Side-chain replacements in a minibinder against a Rieske domain protein

The target is a Rieske domain-containing protein from Actinomycetes, and the sequence used here may be just one domain of it.

Target sequence: MSLLRITGPGRVVAADGRAFAVVEHGGRWHVVDADCPHNRGPLEHGWIRDGLLVCPSHWYRFDLGTGECDVSPQHRLGVYPVVERDGVRYADVGDPPAPLSWSERLRAHARGE

The starting binder, a helical minibinder of 91 residues: GLKNLSKEELLKILDKALERYEEIYSEMTDDQKKKSKKYNAKYAEQNKKYFNEENIEKAELIEKVIKKRFPKDKLLFEIVKNMLIYGKLSQ

The predicted pose of the binder on its target:
Amino acid sequence: MSLLRITGPGRVVAADGRAFAVVEHGGRWHVVDADCPHNRGPLEHGWIRDGLLVCPSHWYRFDLGTGECDVSPQHRLGVYPVVERDGVRYADVGDPPAPLSWSERLRAHARGE
Amino acid sequence: GLKNLSKEELLKILDKALERYEEIYSEMTDDQKKKSKKYNAKYAEQNKKYFNEENIEKAELIEKVIKKRFPKDKLLFEIVKNMLIYGKLSQ
Repeated sequence: MSLLRITGPGRVVAADGRAFAVVEHGGRWHVVDADCPHNRGPLEHGWIRDGLLVCPSHWYRFDLGTGECDVSPQHRLGVYPVVERDGVRYADVGDPPAPLSWSERLRAHARGE
Repeated sequence: GLKNLSKEELLKILDKALERYEEIYSEMTDDQKKKSKKYNAKYAEQNKKYFNEENIEKAELIEKVIKKRFPKDKLLFEIVKNMLIYGKLSQ
């Protein structure tokens, strides 16, 4: 279990080099991948429109709870739970994900991802 | 590809996409527009090294369509040009 301390909206980088964005919406903090899955646009500089997180680079929009993109289902954003311990908030970012296997990359390519 | 679509069919598809982009843009604040130009241009510049020169004629056609659609708004033109030419053609 890897807990990453968060102190407010903005970009946070874990010790393993992964970058995350803390986004405030509806009185809650949400933690997502900092880099947009389409072309790595900086989601910490995005904004909320109609309840969705908007990437400033190509205006892809993501659900903060599921990570699903509203127009491109092959582009899923990582979403991470926020937990609180002793008055301090953390993102539960877990261990780095395993790399996609060759067969998983081939299937993603066939779907146009 | 472009070879499999009539010019009329291609223009209809582009017109709908450009209408959607204009609608999104019209709802943005000035700060959001500035952010979009900054980060859109940054990623377009990074993607230029992957641009295939055999796509130059296609890119020129797309740019002419964008310019015709957005003749007065240089910022919207630049953002959409980068999206369609360097975001889509480079991938």

The site on the target combines strand residues, including W47, R49, W59, Y60 and R61, with loop residues such as H38, N39, P42, H45, P56, S57 and H58. Every binding verdict here is computed from predicted structures, and nothing is measured. Each candidate is compared with the parent sequence, meaning the best design so far, and all replacements are in the binder.

Binder K88, in helix 4, has no steady contact with the target. Should we worry that K88→E might spoil binding? No, it is predicted to enhance it. E88 hydrogen-bonds to target H38 and Y60, probably because a carboxylate can accept bonds from these side chains where lysine cannot. The replacement joins the parent sequence.

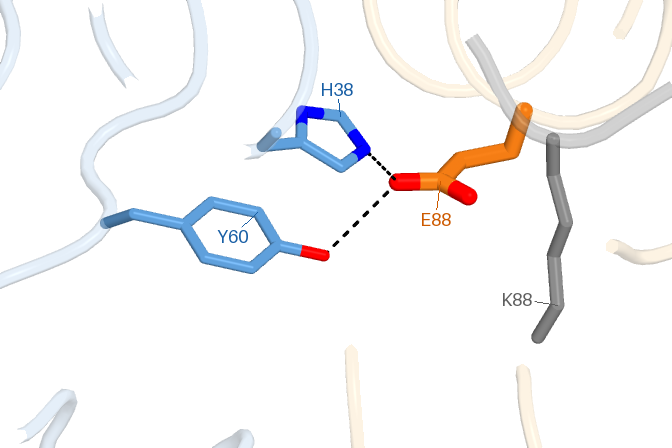
K88→E beside target H38 and Y60, with the old side chain in gray, the new one in orange and target residues in blue. Only one of the repeated predictions is pictured each time, with dashes for its possible hydrogen bonds; the text goes by what most predictions agree on, which may be fewer bonds.

Binder N40, in helix 2, hydrogen-bonds to the backbone of target S57, while binder M83, in helix 4, rests against target H58 and W59. Do N40→D and M83→V leave binding unchanged? No, predicted binding falls sharply, and the parent sequence stays. No reliable pose emerges. Aspartate lacks asparagine's hydrogen-bond donor and valine lacks methionine's reach, so either could be responsible.

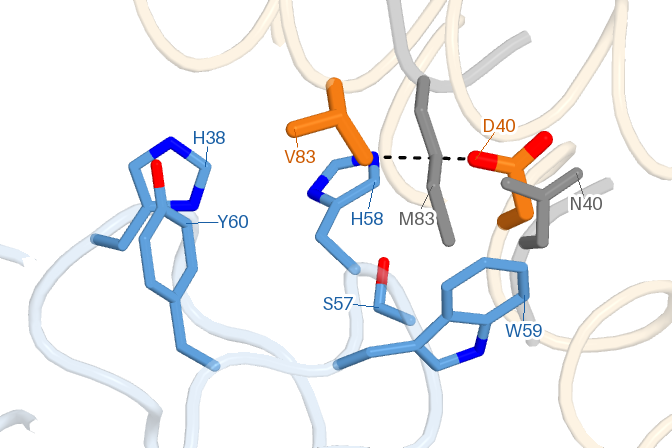
N40→D and M83→V with target H38, S57, H58, W59 and Y60.

Does M83→Y alone, replacing that same methionine against target H58 and W59, do anything to binding? Yes, it is predicted to weaken it greatly, and it is dropped. The binder cannot be placed with confidence. A rigid aromatic ring probably fits poorly where a flexible chain lies across the target's rings.

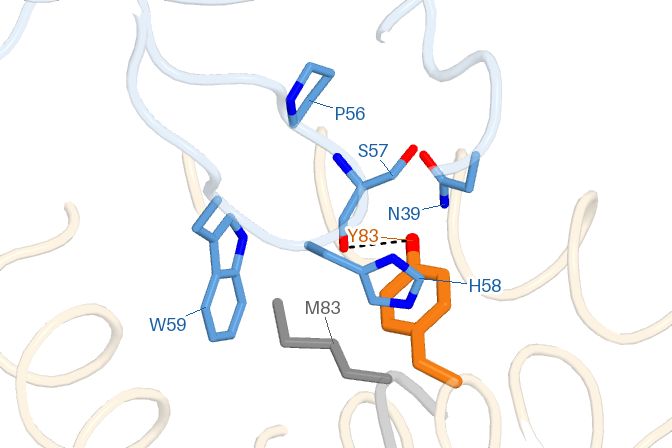
M83→Y with target N39, P56, S57, H58 and W59.

Binder A17, in helix 1, makes no steady target contact, and binder Q32, in helix 2, lies against target W47. Is A17→K with Q32→E favourable or unfavourable for binding? Favourable, by prediction, and both are carried forward. E32 stays against target W47 and adds a salt bridge to target R49, while K17 finds no steady partner. Binder K35 now meets target W47, although binder E27 loses its salt bridge to target R49 and binder E88 its hydrogen bond to target H38. The new charge pair is the likeliest explanation, but neither replacement is tested alone.

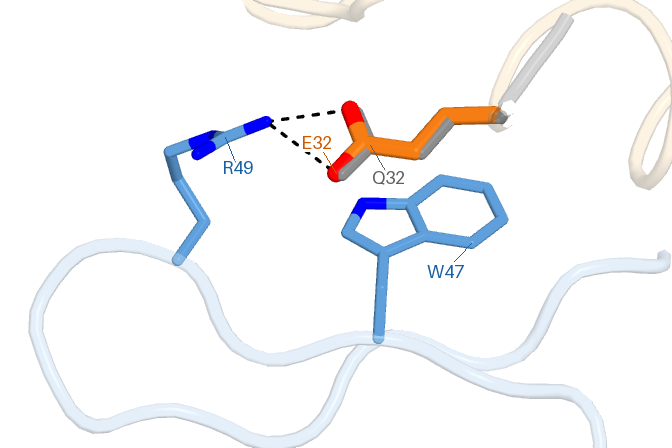
Q32→E with target W47 and R49.

Binder T29, in the loop after helix 1, only grazes target R49. Is there reason to fear that T29→Y harms binding? Yes, binding is predicted to become much worse, so threonine stays. With no dependable pose, contacts cannot explain the loss. One possibility is that threonine helps shape the turn into helix 2, a job tyrosine does poorly.

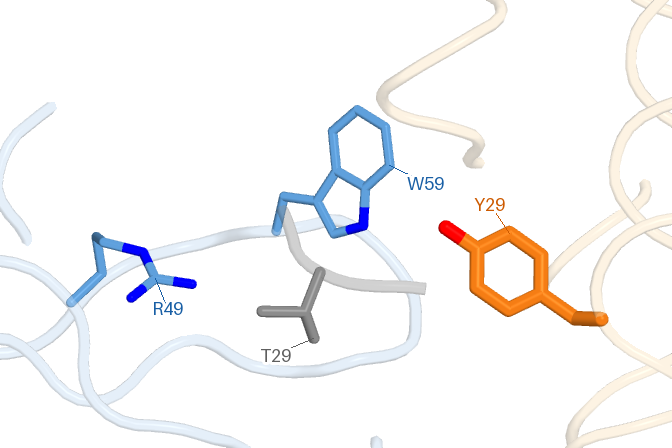
T29→Y laid onto the parent's pose, with target R49 and W59.

In helix 2, binder N40 bonds to the backbone of target S57, and binder Y43 touches target N39 and H58. Is binding the same after N40→H and Y43→W? No, computed binding drops a long way, and neither is kept. H40 lies against target S57 and bonds to the backbone of target P56, while W43 has no steady contact. Binder E88 gains contact with target H58, but binder K35 leaves target W47, and binder S36 loses its bond to the target P56 backbone. The larger histidine may disturb the fit along this loop, though the tryptophan could contribute.

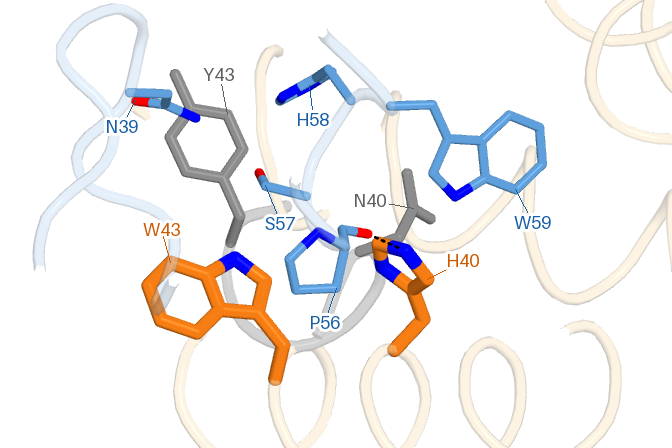
N40→H and Y43→W with target N39, P56, S57, H58 and W59.

Binder Y21, in helix 1, leans on target W59, and binder K35, in helix 2, on target W47. Do Y21→L and K35→Q affect binding at all? Yes, they weaken it in the prediction, and both are set aside. L21 still touches target W59, while Q35 bonds to the backbone of target H45 instead of lying on W47. Poorer coverage of either tryptophan could account for the loss.

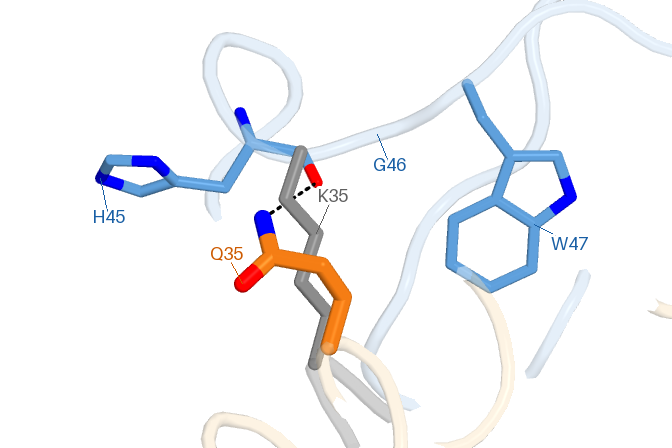
K35→Q with target H45, G46 and W47.

Binder M28, in the loop after helix 1, contacts target W47 and W59, and binder M83 contacts target H58 and W59. Do M28→E and M83→R help or hurt binding? They are predicted to hurt it badly, and the parent sequence is retained. There is no trustworthy pose to inspect. Both put a charge where a nonpolar chain covers aromatic rings, and burying those charges is probably costly.

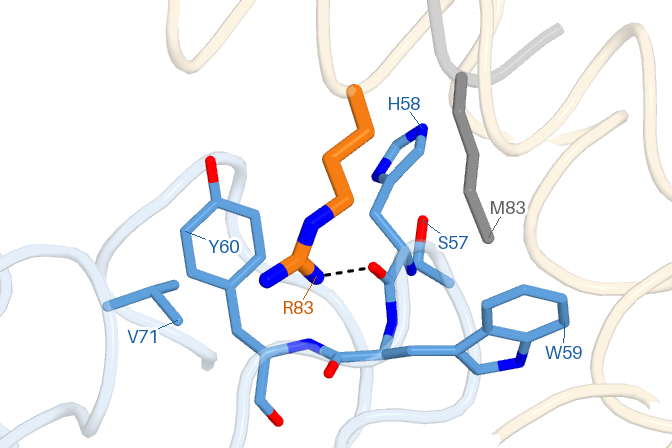
M83→R with target S57, H58, W59, Y60 and V71.

Binder E27, in helix 1, has a backbone hydrogen bond with target R49 and sits near the like-charged target D50. Binder Y39, in helix 2, touches target P42, H45 and P56 and hydrogen-bonds to that histidine. Should we worry that E27→Q with Y39→V might wreck binding? No, binding is expected to improve, and both enter the parent sequence.

Q27 keeps the backbone bond without the negative charge, and V39 sits against target P42, P56 and S57. Binder N40 adds a bond to the target P56 backbone and contact with S57, and binder M83 gains a backbone hydrogen bond with target H58. Less repulsion and a closer seat on the target loop may both contribute.

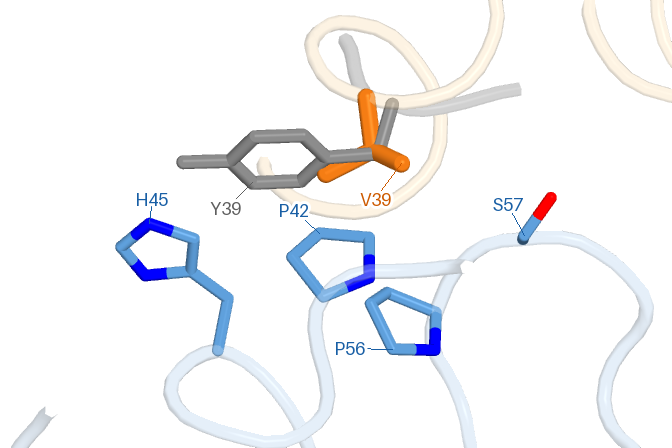
Y39→V with target P42, H45, P56 and S57.

Binder R20, in helix 1, bonds to the backbone of target W59, forms a salt bridge with target D70 and touches target V71, though it lies near the positive target R61. Binder S36, in helix 2, hydrogen-bonds to the target P56 backbone and to target W59, which it also rests against. Do R20→Q and S36→D leave binding as it is? No, predicted binding goes down steeply, and the pair is discarded. The candidate has no convincing pose. Glutamine cannot form the salt bridge, and aspartate brings charge into a close-fitting spot, so both are plausible causes.

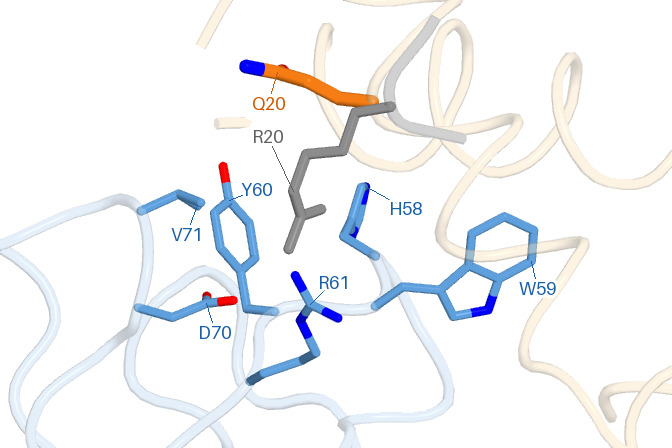
R20→Q laid onto the parent's pose, with target residues including W59, R61, D70 and V71.

Binder N40 now bonds to the backbones of target P56 and S57, and binder I79, in helix 4, touches target W59. Do N40→R and I79→M make any difference to binding? Yes, modelled binding weakens, and the parent sequence stands. R40 touches and hydrogen-bonds to target S57 but lacks the backbone bonds. M79 still meets target W59, while binder S36 shifts its packing from target W59 to W47. Losing asparagine's hold on the backbone is a reasonable, though unisolated, explanation.

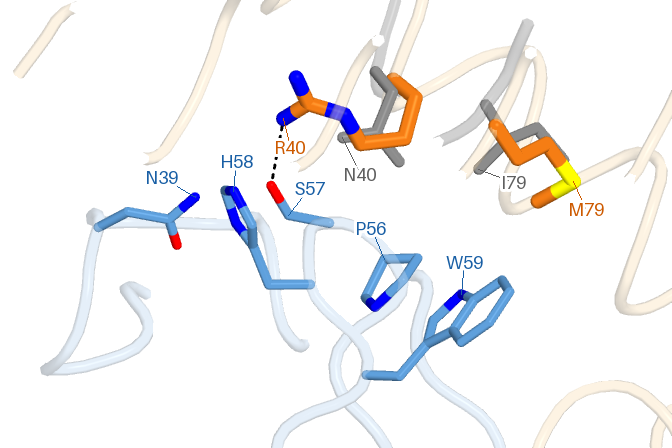
N40→R and I79→M with target N39, P56, S57, H58 and W59.

Binder R20 reaches target W59, D70 and V71, and its neighbour Y21 lies against target W59. Is R20→N with Y21→F favourable or unfavourable? It is unfavourable for predicted binding, and neither is adopted. F21 preserves the contact with target W59, but N20 has no steady partner. Asparagine is probably too short to stand in for arginine, although the missing tyrosine hydroxyl may also matter.

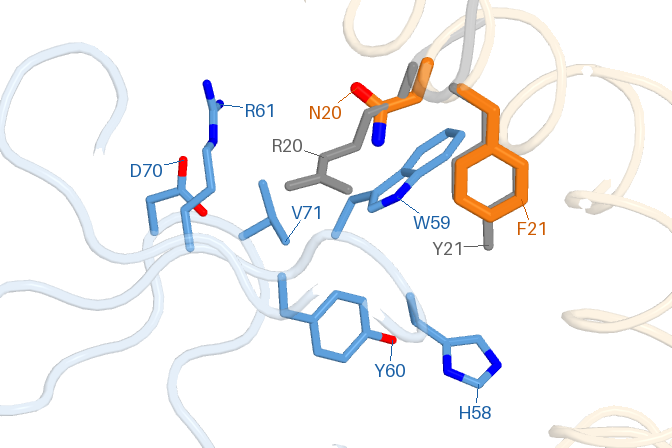
R20→N and Y21→F with target residues including W59, R61, D70 and V71.

In the current parent sequence, binder K35 only brushes target H45 and G46, while binder V39 sits against target P42, P56 and S57. Should K35→N with V39→L make us fear for binding? Yes, it is predicted to worsen greatly, and both are dropped. N35 has no steady contact, L39 keeps the two target prolines but loses S57, and binder I24 gains contact with target R61. These modest shifts do not readily explain so large a loss.

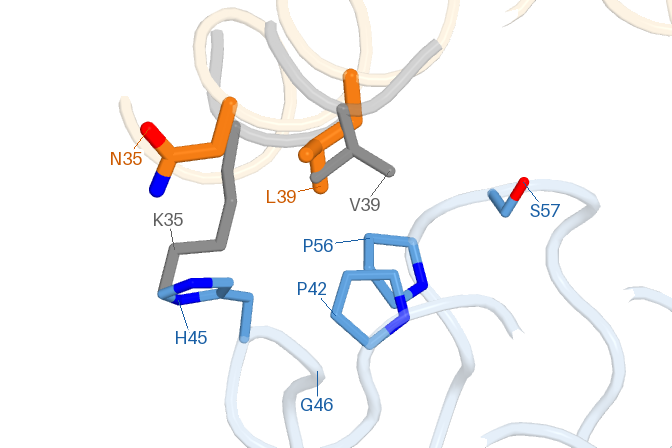
K35→N and V39→L with target P42, H45, G46, P56 and S57.

Binder Q27 has its backbone bond with target R49, and binder S36 bonds to target P56 and W59. Is binding unchanged by Q27→A and S36→W? No, computed binding is far weaker, and the parent sequence is kept. No pose is reliable. Alanine can still make a backbone bond, so suspicion falls mainly on tryptophan, which probably cannot fit the space serine occupies.

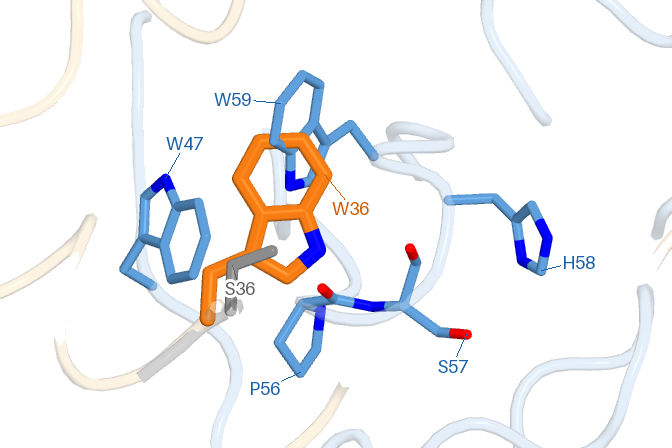
S36→W laid onto the parent's pose, with target W47, P56, S57, H58 and W59.

Binder N40 holds the backbone of target P56 and S57, and binder M83 lies against target H58 and W59, with a backbone bond to the histidine. Do N40→F and M83→Y do anything to binding? Yes, they are predicted to weaken it severely, and neither is retained. F40 has no steady contact. Y83 touches target H58 and Y60 and bonds to the latter, but leaves target W59. Binder L76 gains contact with that tryptophan, while binder R20 loses its bond to the target W59 backbone and binder Y43 loses target R40 and G41. Tyrosine at binder position 83 already fares badly alone, and phenylalanine's inability to hydrogen-bond may add to the damage.

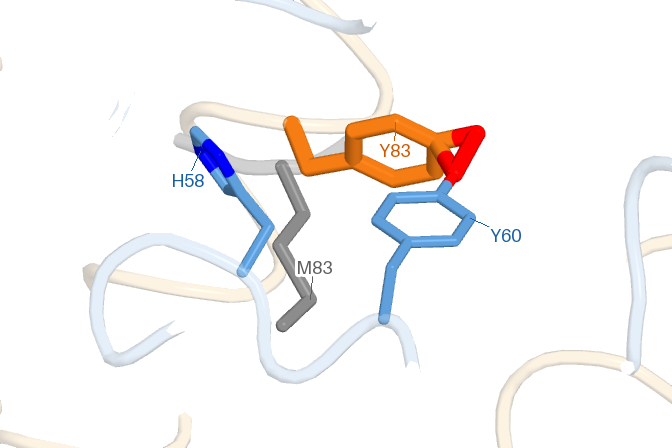
M83→Y with target H58 and Y60, the old binder laid onto the new pose.

Binder I24, in helix 1, touches target W59, and binder V39 touches target P42, P56 and S57. Do I24→H and V39→L work for or against binding? Against it, in the prediction, so the parent sequence stays. Both new residues keep those contacts, and H24 also touches and hydrogen-bonds to target R61. Binder Q27 gains a bond to target R61 and binder K35 one to the target H45 backbone. Binder R20 moves away from target R61 but loses the W59 backbone, and binder Y43 loses its bond to the target R40 backbone. Leucine appears in two losing candidates and may seat less well than valine, but it is never tested alone.

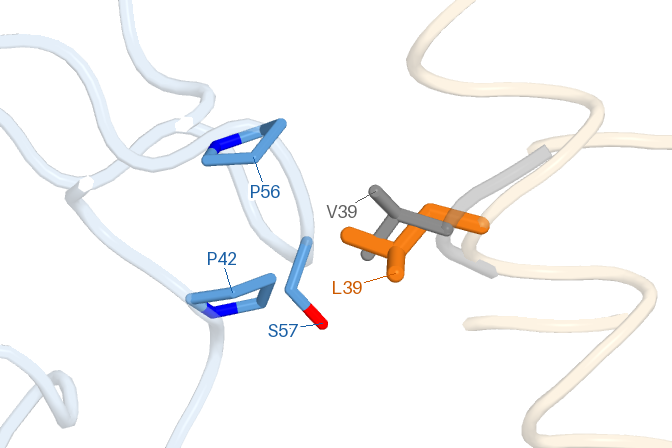
V39→L with target P42, P56 and S57.

Binder Y43 bonds to the backbone of target R40 and rests against target G41 and P42, while binder N55, in helix 3, has no steady target contact. Should we worry that Y43→N with N55→Y might spoil binding? No, the pair is predicted to strengthen it, and both are kept. Neither new residue contacts the target steadily, so the contacts do not explain the gain. They do suggest that the ring at binder position 43 is dispensable.

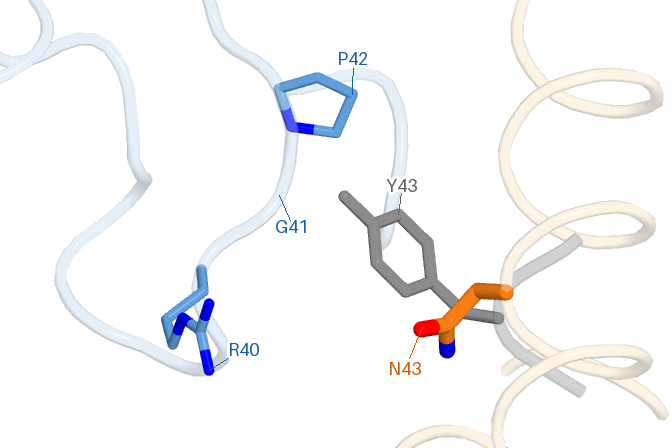
Y43→N with target R40, G41 and P42.

This candidate is the best overall, with a confidently modelled interface and predicted binding far better than the start's. It carries A17→K, E27→Q, Q32→E, Y39→V, Y43→N, N55→Y and K88→E.

Final sequence: GLKNLSKEELLKILDKKLERYEEIYSQMTDDEKKKSKKVNAKNAEQNKKYFNEEYIEKAELIEKVIKKRFPKDKLLFEIVKNMLIYGELSQ

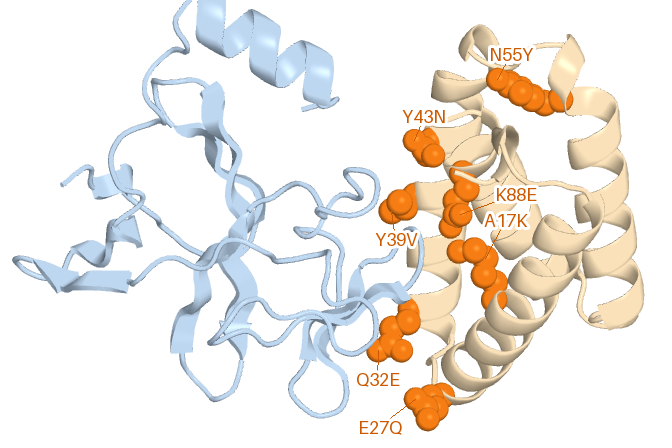
The whole final complex, with the target in pale blue, the binder in pale orange and side chains that differ from the start as orange spheres.

The predictions favour a binder that surrounds target W59 with aromatic and nonpolar side chains, here Y21, I24, Y25, M28, I79 and M83. Flexible methionine suits binder position 83, and M28 also covers target W47. Along target P56 and S57, they favour compact binder residues: serine at 36 and asparagine at 40 for hydrogen bonds to the target backbone, and valine at 39 for packing.

Around that centre, the favoured binder has arginine at 20 reaching the target W59 backbone, neutral glutamine at 27, glutamate at 32 paired with target R49, lysine at 35 along target H45 and W47, and glutamate at 88 beside target H38. Most of these preferences come from paired replacements, so they are less certain than the gain from K88→E or the losses from tyrosine at binder positions 29 and 83. Besides those tyrosines, the predictions argue against charges in place of binder M28 and M83, bulk or charge at 36, leucine at 39, a shorter side chain at 20, and giving up asparagine at 40.